# Side-chain swaps in a minibinder against a MarR family regulator

The target is a MarR family winged helix-turn-helix transcriptional regulator from Butyricicoccus.

Target sequence: MNDCGLHADDLGYLIKQISDKMRANADAVFRKHGLTYSQVHVLSFVQACGGSATQKEIEIYLDVSHPTIVGLVSRLEKSGFVTSHVDENNRRNKIVCVTKKAQQTRESLEIERQKTERRLEQALGQQEREQLMHLLSRLSQIL

Starting binder: SEREKVAILRARQTRALEQALAKARGADRRRLESLLRELPRLGSARSRSSFFHRVERFIIRVRSQ

Predicted starting complex, target first:
């Protein structure tokens, strides 16, 4: 008996399937640049903050453990995506700064994101895309 | 504590939006003003992170002007 058919009619199942496929595509793109999804998330946040943020701010924003953020920042630093230094006014604060390499990589990742978005637009047509965005936005507000 | 997390995120997120607002014009400026009004109404650290994650690319684009 095929219980998978019942899940295929479920909005939650279909949304999860699409989300999983989008995540896998993003991970493959990030891997080409030597980055994990979590590392890209760190870089994106710090860039939105103007190029620097404290490690504590990043830890709270990503909602990860302290050892996890220490490891993420350390690997990003070794790969040249960030630098770090201690805040002269509060030595317990580690300040994380994005490098030019991170900025250039963000530009490349944005090009890849736009390619993916164009594929979705080609699959749906403009009217259907606008309707789907509206419906997904409504669902997002109630969940 | 949750109160400390909220305070830290609120301060950082407000600063990031204000810095972007200083560079923004037209529709981008109006959107940033709306986001600044929305941000104080968010209660939990998780809701604030979800909100900011949604608008990160917009902020980066505006700051790059």
């Amino acid at each position: 008996m095929n219980d998978c058919g019942l899940h295929a009619d479920d909005l939650g199942y279909l949304i999860k399937q699409i989300s999983d496929k989008m995540r896998a595509n993003a991970d493959a793109v990030f891997r080409k640049h030597g980055l994990t999804y979590s590392q890209v998330h760190v870089l994106s946040f710090v860039q939105a903050c103007g190029g620097s943020a404290t490690q504590k701010e990043i830890e709270i924003y990503l909602d990860v453990s302290h050892p996890t953020i220490v490891g993420l920042v350390s690997r990003l630093e070794k790969s040249g995506f960030v630098t770090s230094h201690v805040d002269e006014n509060n030595r317990r604060n580690k300040i994380v700064c994005v490098t030019k390499k991170a900025q250039q990589t963000r530009e490349s990742l944005e090009i890849e994101r736009q390619k993916t978005e164009r594929r979705l637009e080609q699959a749906l047509g403009q009217q259907e895309r606008e309707q789907l965005m509206h419906l997904l936005s409504r669902l997002s507000q109630i969940l | 504590s949750e109160r400390e997390k909220v305070a830290i995120l609120r301060a950082r997120q407000t600063r990031a939006l204000e810095q972007a607002l200083a560079k923004a014009r037209g529709a981008d400026r109006r959107r940033l003003e709306s986001l600044l009004r929305e941000l104080p109404r968010l209660g939990s650290a998780r809701s604030r992170s979800s909100f900011f994650h949604r608008v990160e690319r917009f902020i980066i684009r505006v700051r790059s002007q």

Every structure and binding outcome here is predicted by computation, not measured.

## Mutant 1

Binder L9 rests against target I60 and Y61, while binder S49 and H53 hydrogen-bond to target Y61, H53 also to target H41. What does L9I/S49M/H53Y do?

Prediction: The modelled interface deteriorates sharply, so the starting binder remains the working design. I9 keeps its partners, but M49 and Y53 make none of those hydrogen bonds, probably loosening the hold on target Y61.

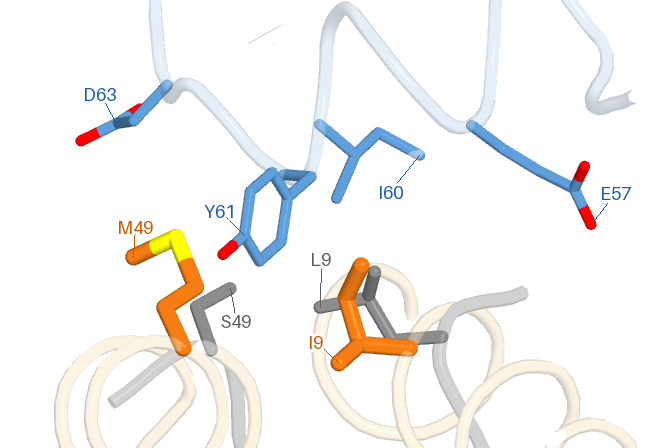
L9I/S49M near target I60 and Y61, with old side chains gray, new ones orange and target residues blue. In every panel, a dashed line is a polar contact in that particular model; only those that persist from model to model count as bonds in the text.

## Mutant 2

Binder I8 touches target E57 and I60, binder Q19 grazes target C49, and binder I60 meets target Q47, A48 and R106. How does I8V/Q19L/I60L fare?

Prediction: The modelled interface deteriorates badly, and no reliable pose emerges. Both isoleucines may supply shapes that similar side chains cannot match.

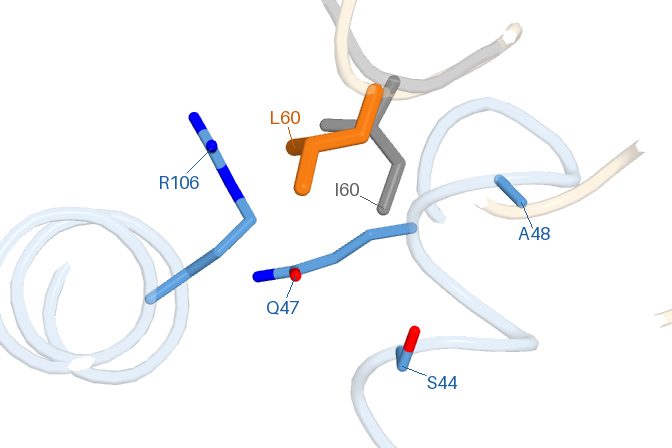
I60L overlaid on the earlier pose, beside target Q47, A48 and R106.

## Mutant 3

Binder R12 salt-bridges target E57, binder E56 hydrogen-bonds to target S44 and Y61, and binder R57 lies against the like-charged target R113. What follows R12N/E56K/R57E?

Prediction: The modelled interface deteriorates severely, leaving the binder's placement uncertain. Any relief of repulsion is probably outweighed by removing R12 and E56.

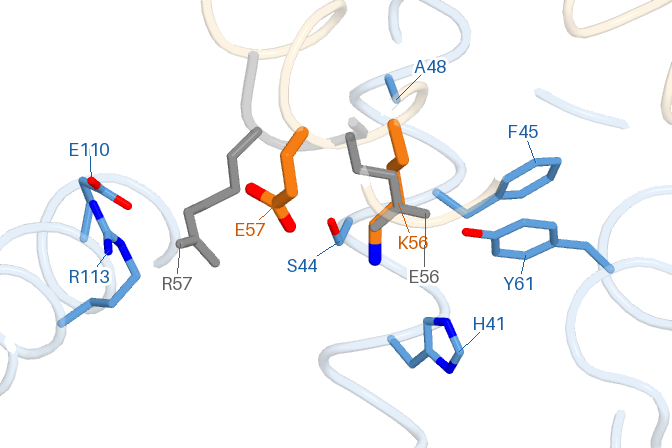
E56K/R57E on the earlier pose, with target S44, Y61 and R113.

## Mutant 4

Binder I8 contacts target E57 and I60, while binder Q19 and R63 skim the area around target C49. What comes of I8V/Q19T/R63H?

Prediction: No dependable pose is found, and the modelled interface deteriorates greatly. A second setback involving V8 suggests that valine is too short, though neither mutant isolates it.

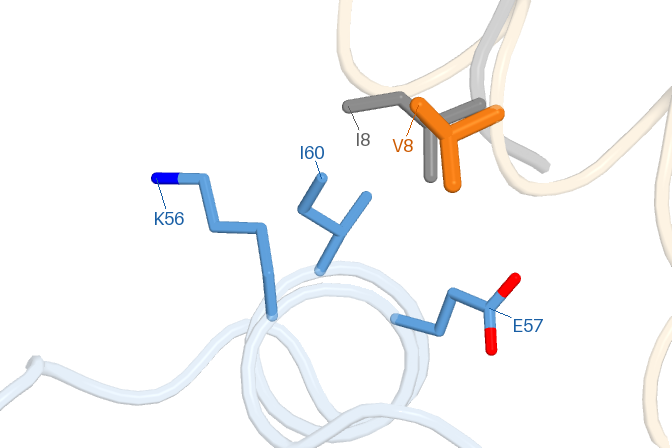
I8V on the earlier pose, near target E57 and I60.

## Mutant 5

Binder Q13 brushes target Y61, binder R46 has no lasting partner, and binder I60 sits against target Q47, A48 and R106. What about Q13R/R46A/I60V?

Prediction: The modelled interface deteriorates steeply, with no trustworthy arrangement. The smaller V60 may leave a gap, but the other swaps could contribute.

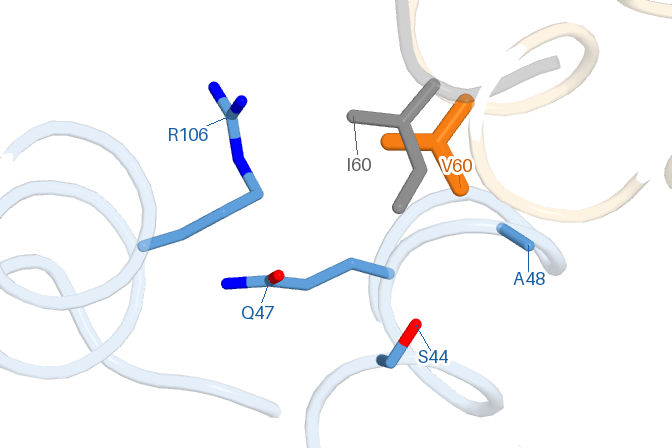
I60V on the earlier pose, facing target Q47, A48 and R106.

## Mutant 6

Binder K5 leans on target I60, binder R30 has no stable contact, and binder R63 grazes target Q47 through G50. How does K5R/R30D/R63L turn out?

Prediction: The modelled interface deteriorates sharply, and the binder docks differently. R5 salt-bridges target D63 and hydrogen-bonds to target Y61's backbone, while binder L63 meets target G50. These contacts apparently cannot replace the original fit.

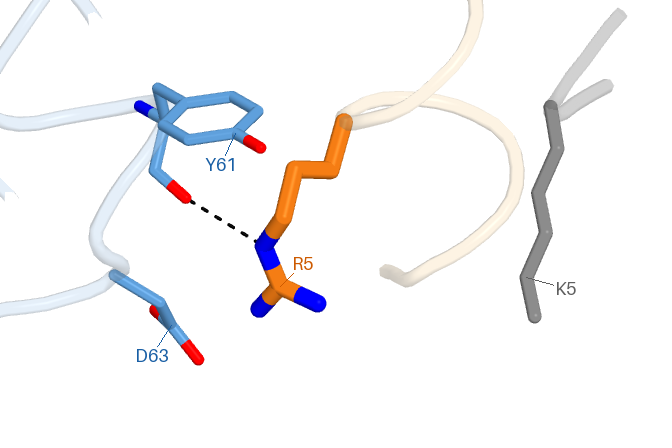
K5R near target Y61 and D63, with the old binder overlaid on the new pose.

## Mutant 7

Binder I8 and L9 together cover target E57, I60 and Y61, and binder H53 hydrogen-bonds to target H41 and Y61. What does I8Y/L9H/H53M bring?

Prediction: The modelled interface deteriorates heavily, and the pose is unresolved. More polar rings at binder positions 8 and 9 may fit poorly around the nonpolar target I60.

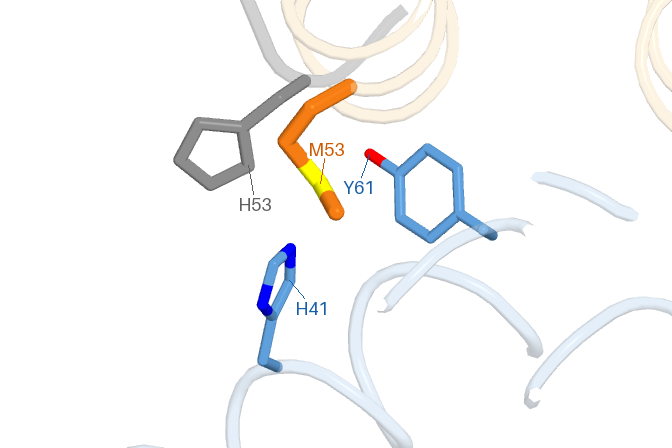
H53M on the earlier pose, beside target H41 and Y61.

## Mutant 8

Binder S34 and S47 lack steady contacts, while binder S49 touches target Y61 and hydrogen-bonds to its backbone. What happens with S34A/S47A/S49R?

Prediction: The modelled interface improves, and this becomes the working design. R49 hydrogen-bonds to the backbone of target I60 and Y61 and salt-bridges target D63. Binder R12 gains target F45, although binder H53 loses its hydrogen bond to target H41. Arginine's reach and charge probably explain the gain, but the alanines may help too.

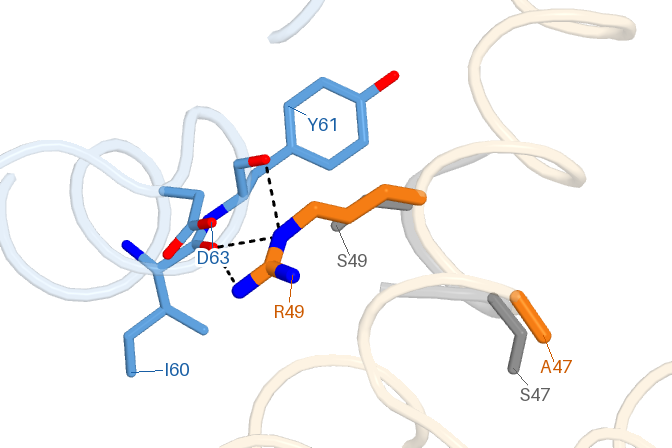
S47A/S49R with target I60, Y61 and D63.

## Mutant 9

Binder R12 touches target F45 and C49 and salt-bridges target E57. Binder A16 skims target A48 and C49, and binder E56 hydrogen-bonds to target S44 and Y61. How does R12Q/A16V/E56F compare?

Prediction: The modelled interface deteriorates. All three new side chains touch the target, but the salt bridge and hydrogen bonds are gone, suggesting that packing alone is a poor substitute.

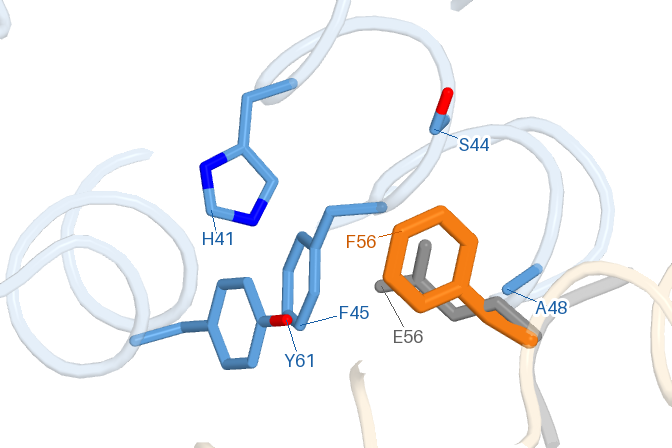
E56F among target S44, A48 and Y61.

## Mutant 10

Binder K5, I8 and L9 surround target I60, with L9 also against target Y61. What results from K5R/I8F/L9K?

Prediction: The modelled interface deteriorates drastically, without a credible pose. K9 would put charge into a nonpolar contact, and F8 may crowd it.

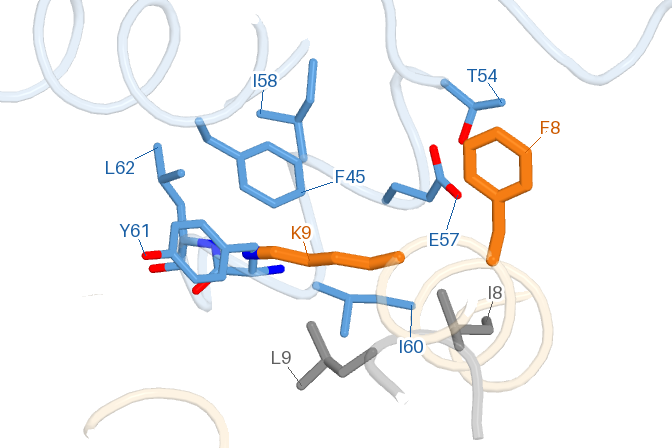
I8F/L9K on the earlier pose, near target E57, I60 and Y61.

## Mutant 11

Binder K5 and L9 touch target I60, L9 also meets target Y61, and binder I60 contacts target S44, Q47, A48 and R106. Where does K5R/L9I/I60F lead?

Prediction: The modelled interface deteriorates greatly, despite a salt bridge from R5 to target D63. Binder I9 loses target Y61, and binder F60 loses target S44 and A48. Binder E56 also parts from target S44, perhaps displaced by the bulky ring.

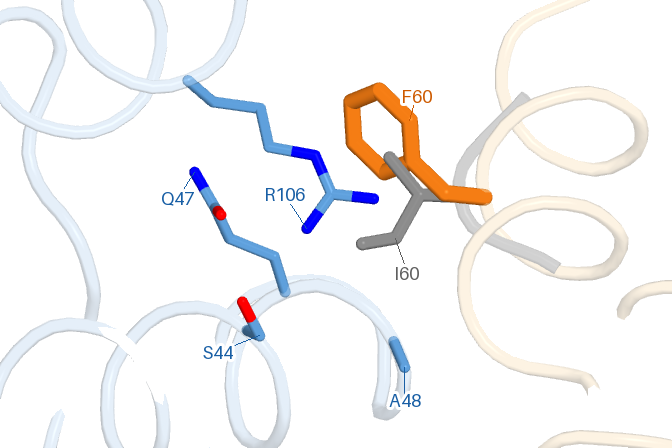
I60F beside target S44, Q47, A48 and R106.

## Mutant 12

In the working design, binder Q13 and V55 have no steady partners, and binder R63 rests on target G50. What is the effect of Q13H/V55N/R63L?

Prediction: The modelled interface improves, and all three swaps join the working design. H13 lies against target Y61, L63 meets target A48, and N55 makes no stable contact. Binder R57 gains a salt bridge to target E110. Ring packing and a nonpolar partner for alanine plausibly help, though no swap is tested alone.

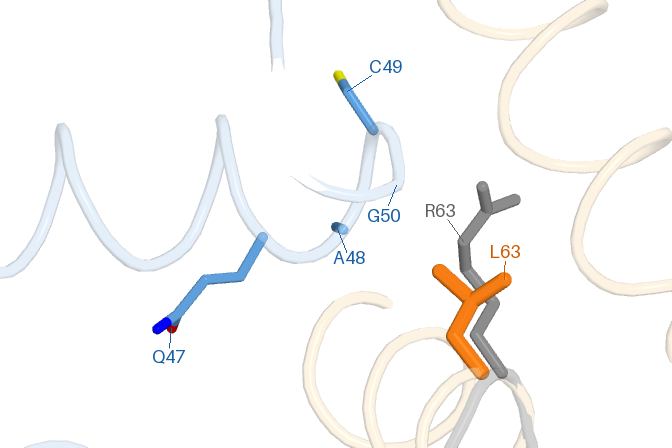
R63L near target Q47, A48, C49 and G50.

## Mutant 13

Binder I8 contacts target E57 and I60, binder A16 brushes target A48 and C49, and binder H53 engages target H41 and Y61. How does I8M/A16M/H53G fare?

Prediction: The modelled interface deteriorates severely. Both methionines add packing, but G53 loses target H41, and binder H13 and E56 let go of target Y61. Glycine may destabilize the binder's third helix.

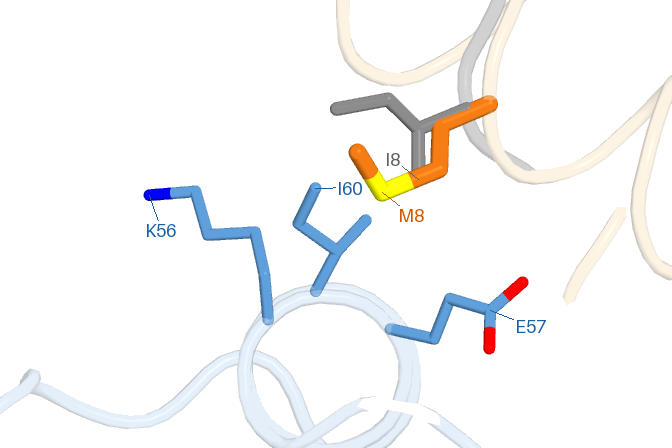
I8M with target K56, E57 and I60.

## Mutant 14

Binder A11 and R48 lack lasting contacts. Binder H53 touches target H41 and hydrogen-bonds through its backbone to target Y61. What does A11P/R48M/H53Y do?

Prediction: The modelled interface holds roughly steady, and the swaps are not kept. Y53 preserves both contacts, while P11 and M48 stay unengaged. Another ring evidently can serve here, which points suspicion in mutant 1 toward L9I or S49M.

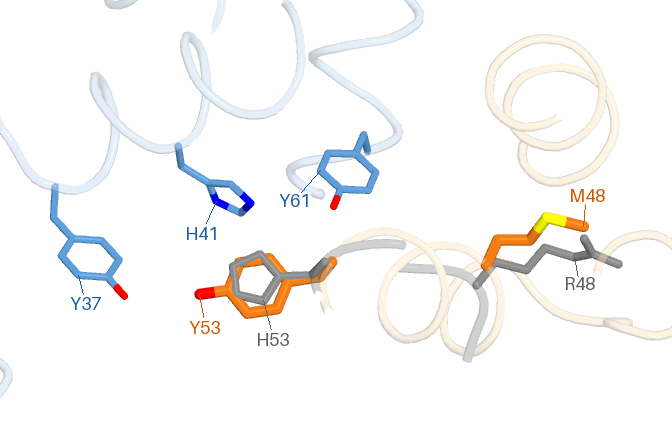
R48M/H53Y with target Y37, H41 and Y61.

## Mutant 15

Binder A16 grazes target A48 and C49, binder F52 nestles among target F45, A48 and Y61, and binder I60 meets target S44, Q47, A48 and R106. What follows A16D/F52E/I60T?

Prediction: The modelled interface deteriorates badly, and no pose is convincing. Charged and polar groups are probably costly to bury around target A48.

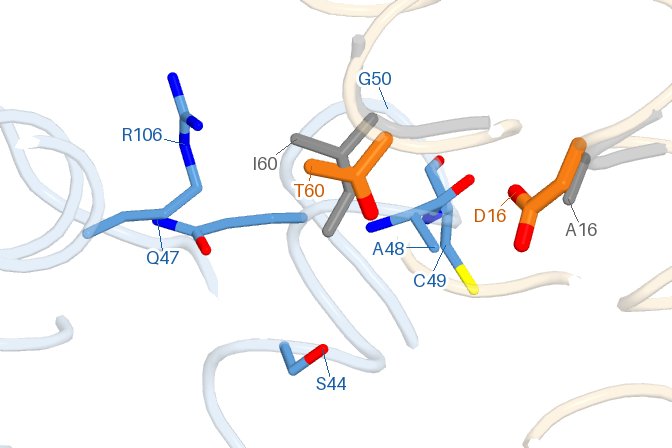
A16D/I60T on the earlier pose, near target Q47, A48 and C49.

## Mutant 16

Binder H13 touches target Y61, binder R49 holds target I60, Y61 and D63, and binder N55 has no regular partner. What comes of H13Q/R49S/N55V?

Prediction: With these starting residues restored, the modelled interface deteriorates sharply. The pose shifts, S49 makes no stable contact, and Q13 moves to target A48. Binder K5 and L9 leave target I60. This fits an anchoring role for binder R49, without isolating it.

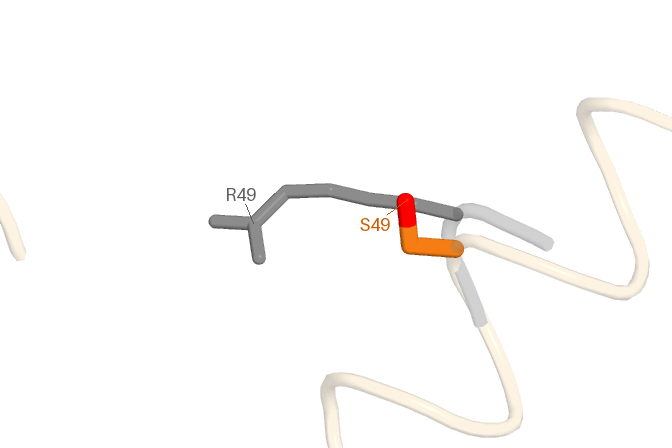
R49S, with the old binder overlaid on the new pose.

## Mutant 17

Binder L9 contacts target I60 and Y61, binder A16 skims target A48 and C49, and binder E56 hydrogen-bonds to target S44 and Y61. What about L9I/A16G/E56D?

Prediction: The modelled interface deteriorates steeply. I9 and G16 keep their neighbours, but D56 scarcely reaches the target, and binder R49 loses its bridge to target D63. Aspartate seems too short to make glutamate's hydrogen bonds.

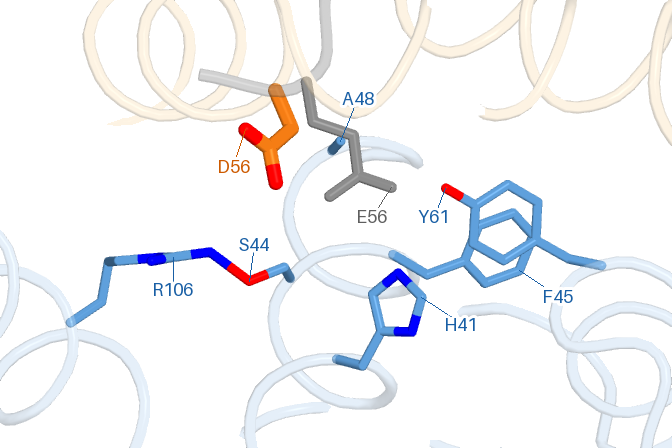
E56D among target S44, A48 and Y61.

## Mutant 18

Binder H53 touches target H41, binder E56 hydrogen-bonds to target S44 and Y61, and binder R57 pairs with target E110 beside target R113. How does H53L/E56V/R57Y turn out?

Prediction: The modelled interface deteriorates. L53 makes only glancing contact, while V56 and Y57 rest on target S44 and R113, respectively. The missing hydrogen bonds and salt bridge are the likely cost.

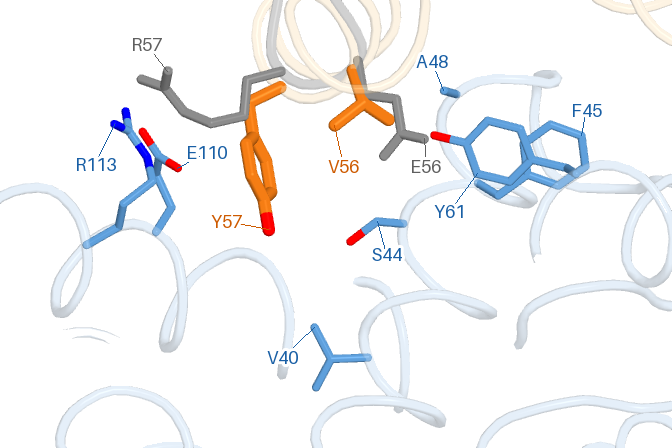
E56V/R57Y with target S44, Y61, E110 and R113.

## Mutant 19

Binder A16 brushes target A48 and C49, binder F52 sits among target F45, A48 and Y61, and binder R57 salt-bridges target E110. What does A16G/F52M/R57T bring?

Prediction: The modelled interface deteriorates greatly. T57 hydrogen-bonds to target R106, but binder M52 finds no steady partner, and binder H53 loses target H41 and Y61. Methionine probably cannot replace a flat ring among aromatic neighbours, though the other swaps may contribute.

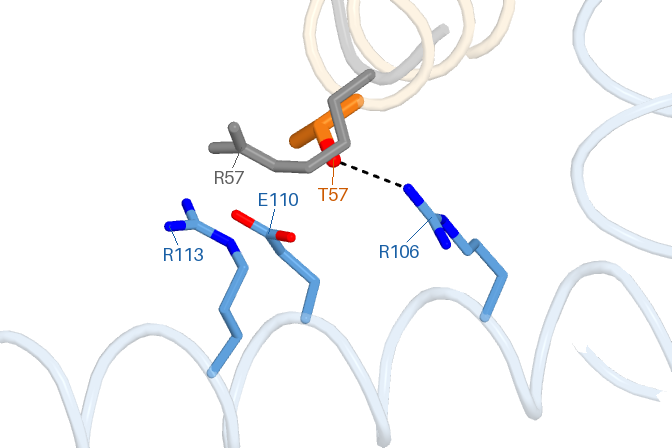
R57T near target R106, E110 and R113.

## What the target asks of a binder

The best design is mutant 12, carrying Q13H/S34A/S47A/S49R/V55N/R63L. Its interface is confidently predicted and ranks far above the start.

Final binder: SEREKVAILRARHTRALEQALAKARGADRRRLEALLRELPRLGSARARRSFFHRNERFIIRVLSQ

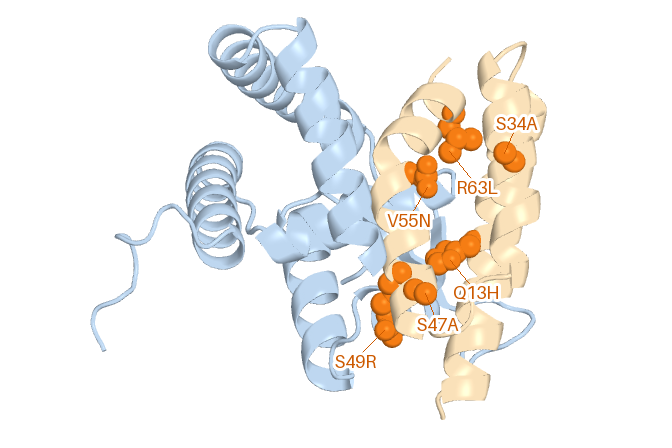
The final complex, with the target pale blue, the binder pale orange and the swapped side chains as orange spheres.

Since swaps always came in groups, individual roles are inferred. The predictions favor closely fitted nonpolar side chains: binder I8 and L9 around target I60, binder F52 against target F45 and Y61, and binder I59, I60 and L63 around target A48. Rings suit binder positions 13 and 53, facing target Y61 and H41.

They also favor long polar side chains. Binder R49 reaches the backbone of target I60 and Y61 and the charge of target D63, while binder E56 links target S44 and Y61. Binder R12 and R15 pair with target E57, and binder R57 with target E110.

The predictions argue against burying charge in the nonpolar patches, reshaping binder I8, L9 or I60, shortening binder E56, placing glycine in the contacting helices, or trading hydrogen bonds for packing alone.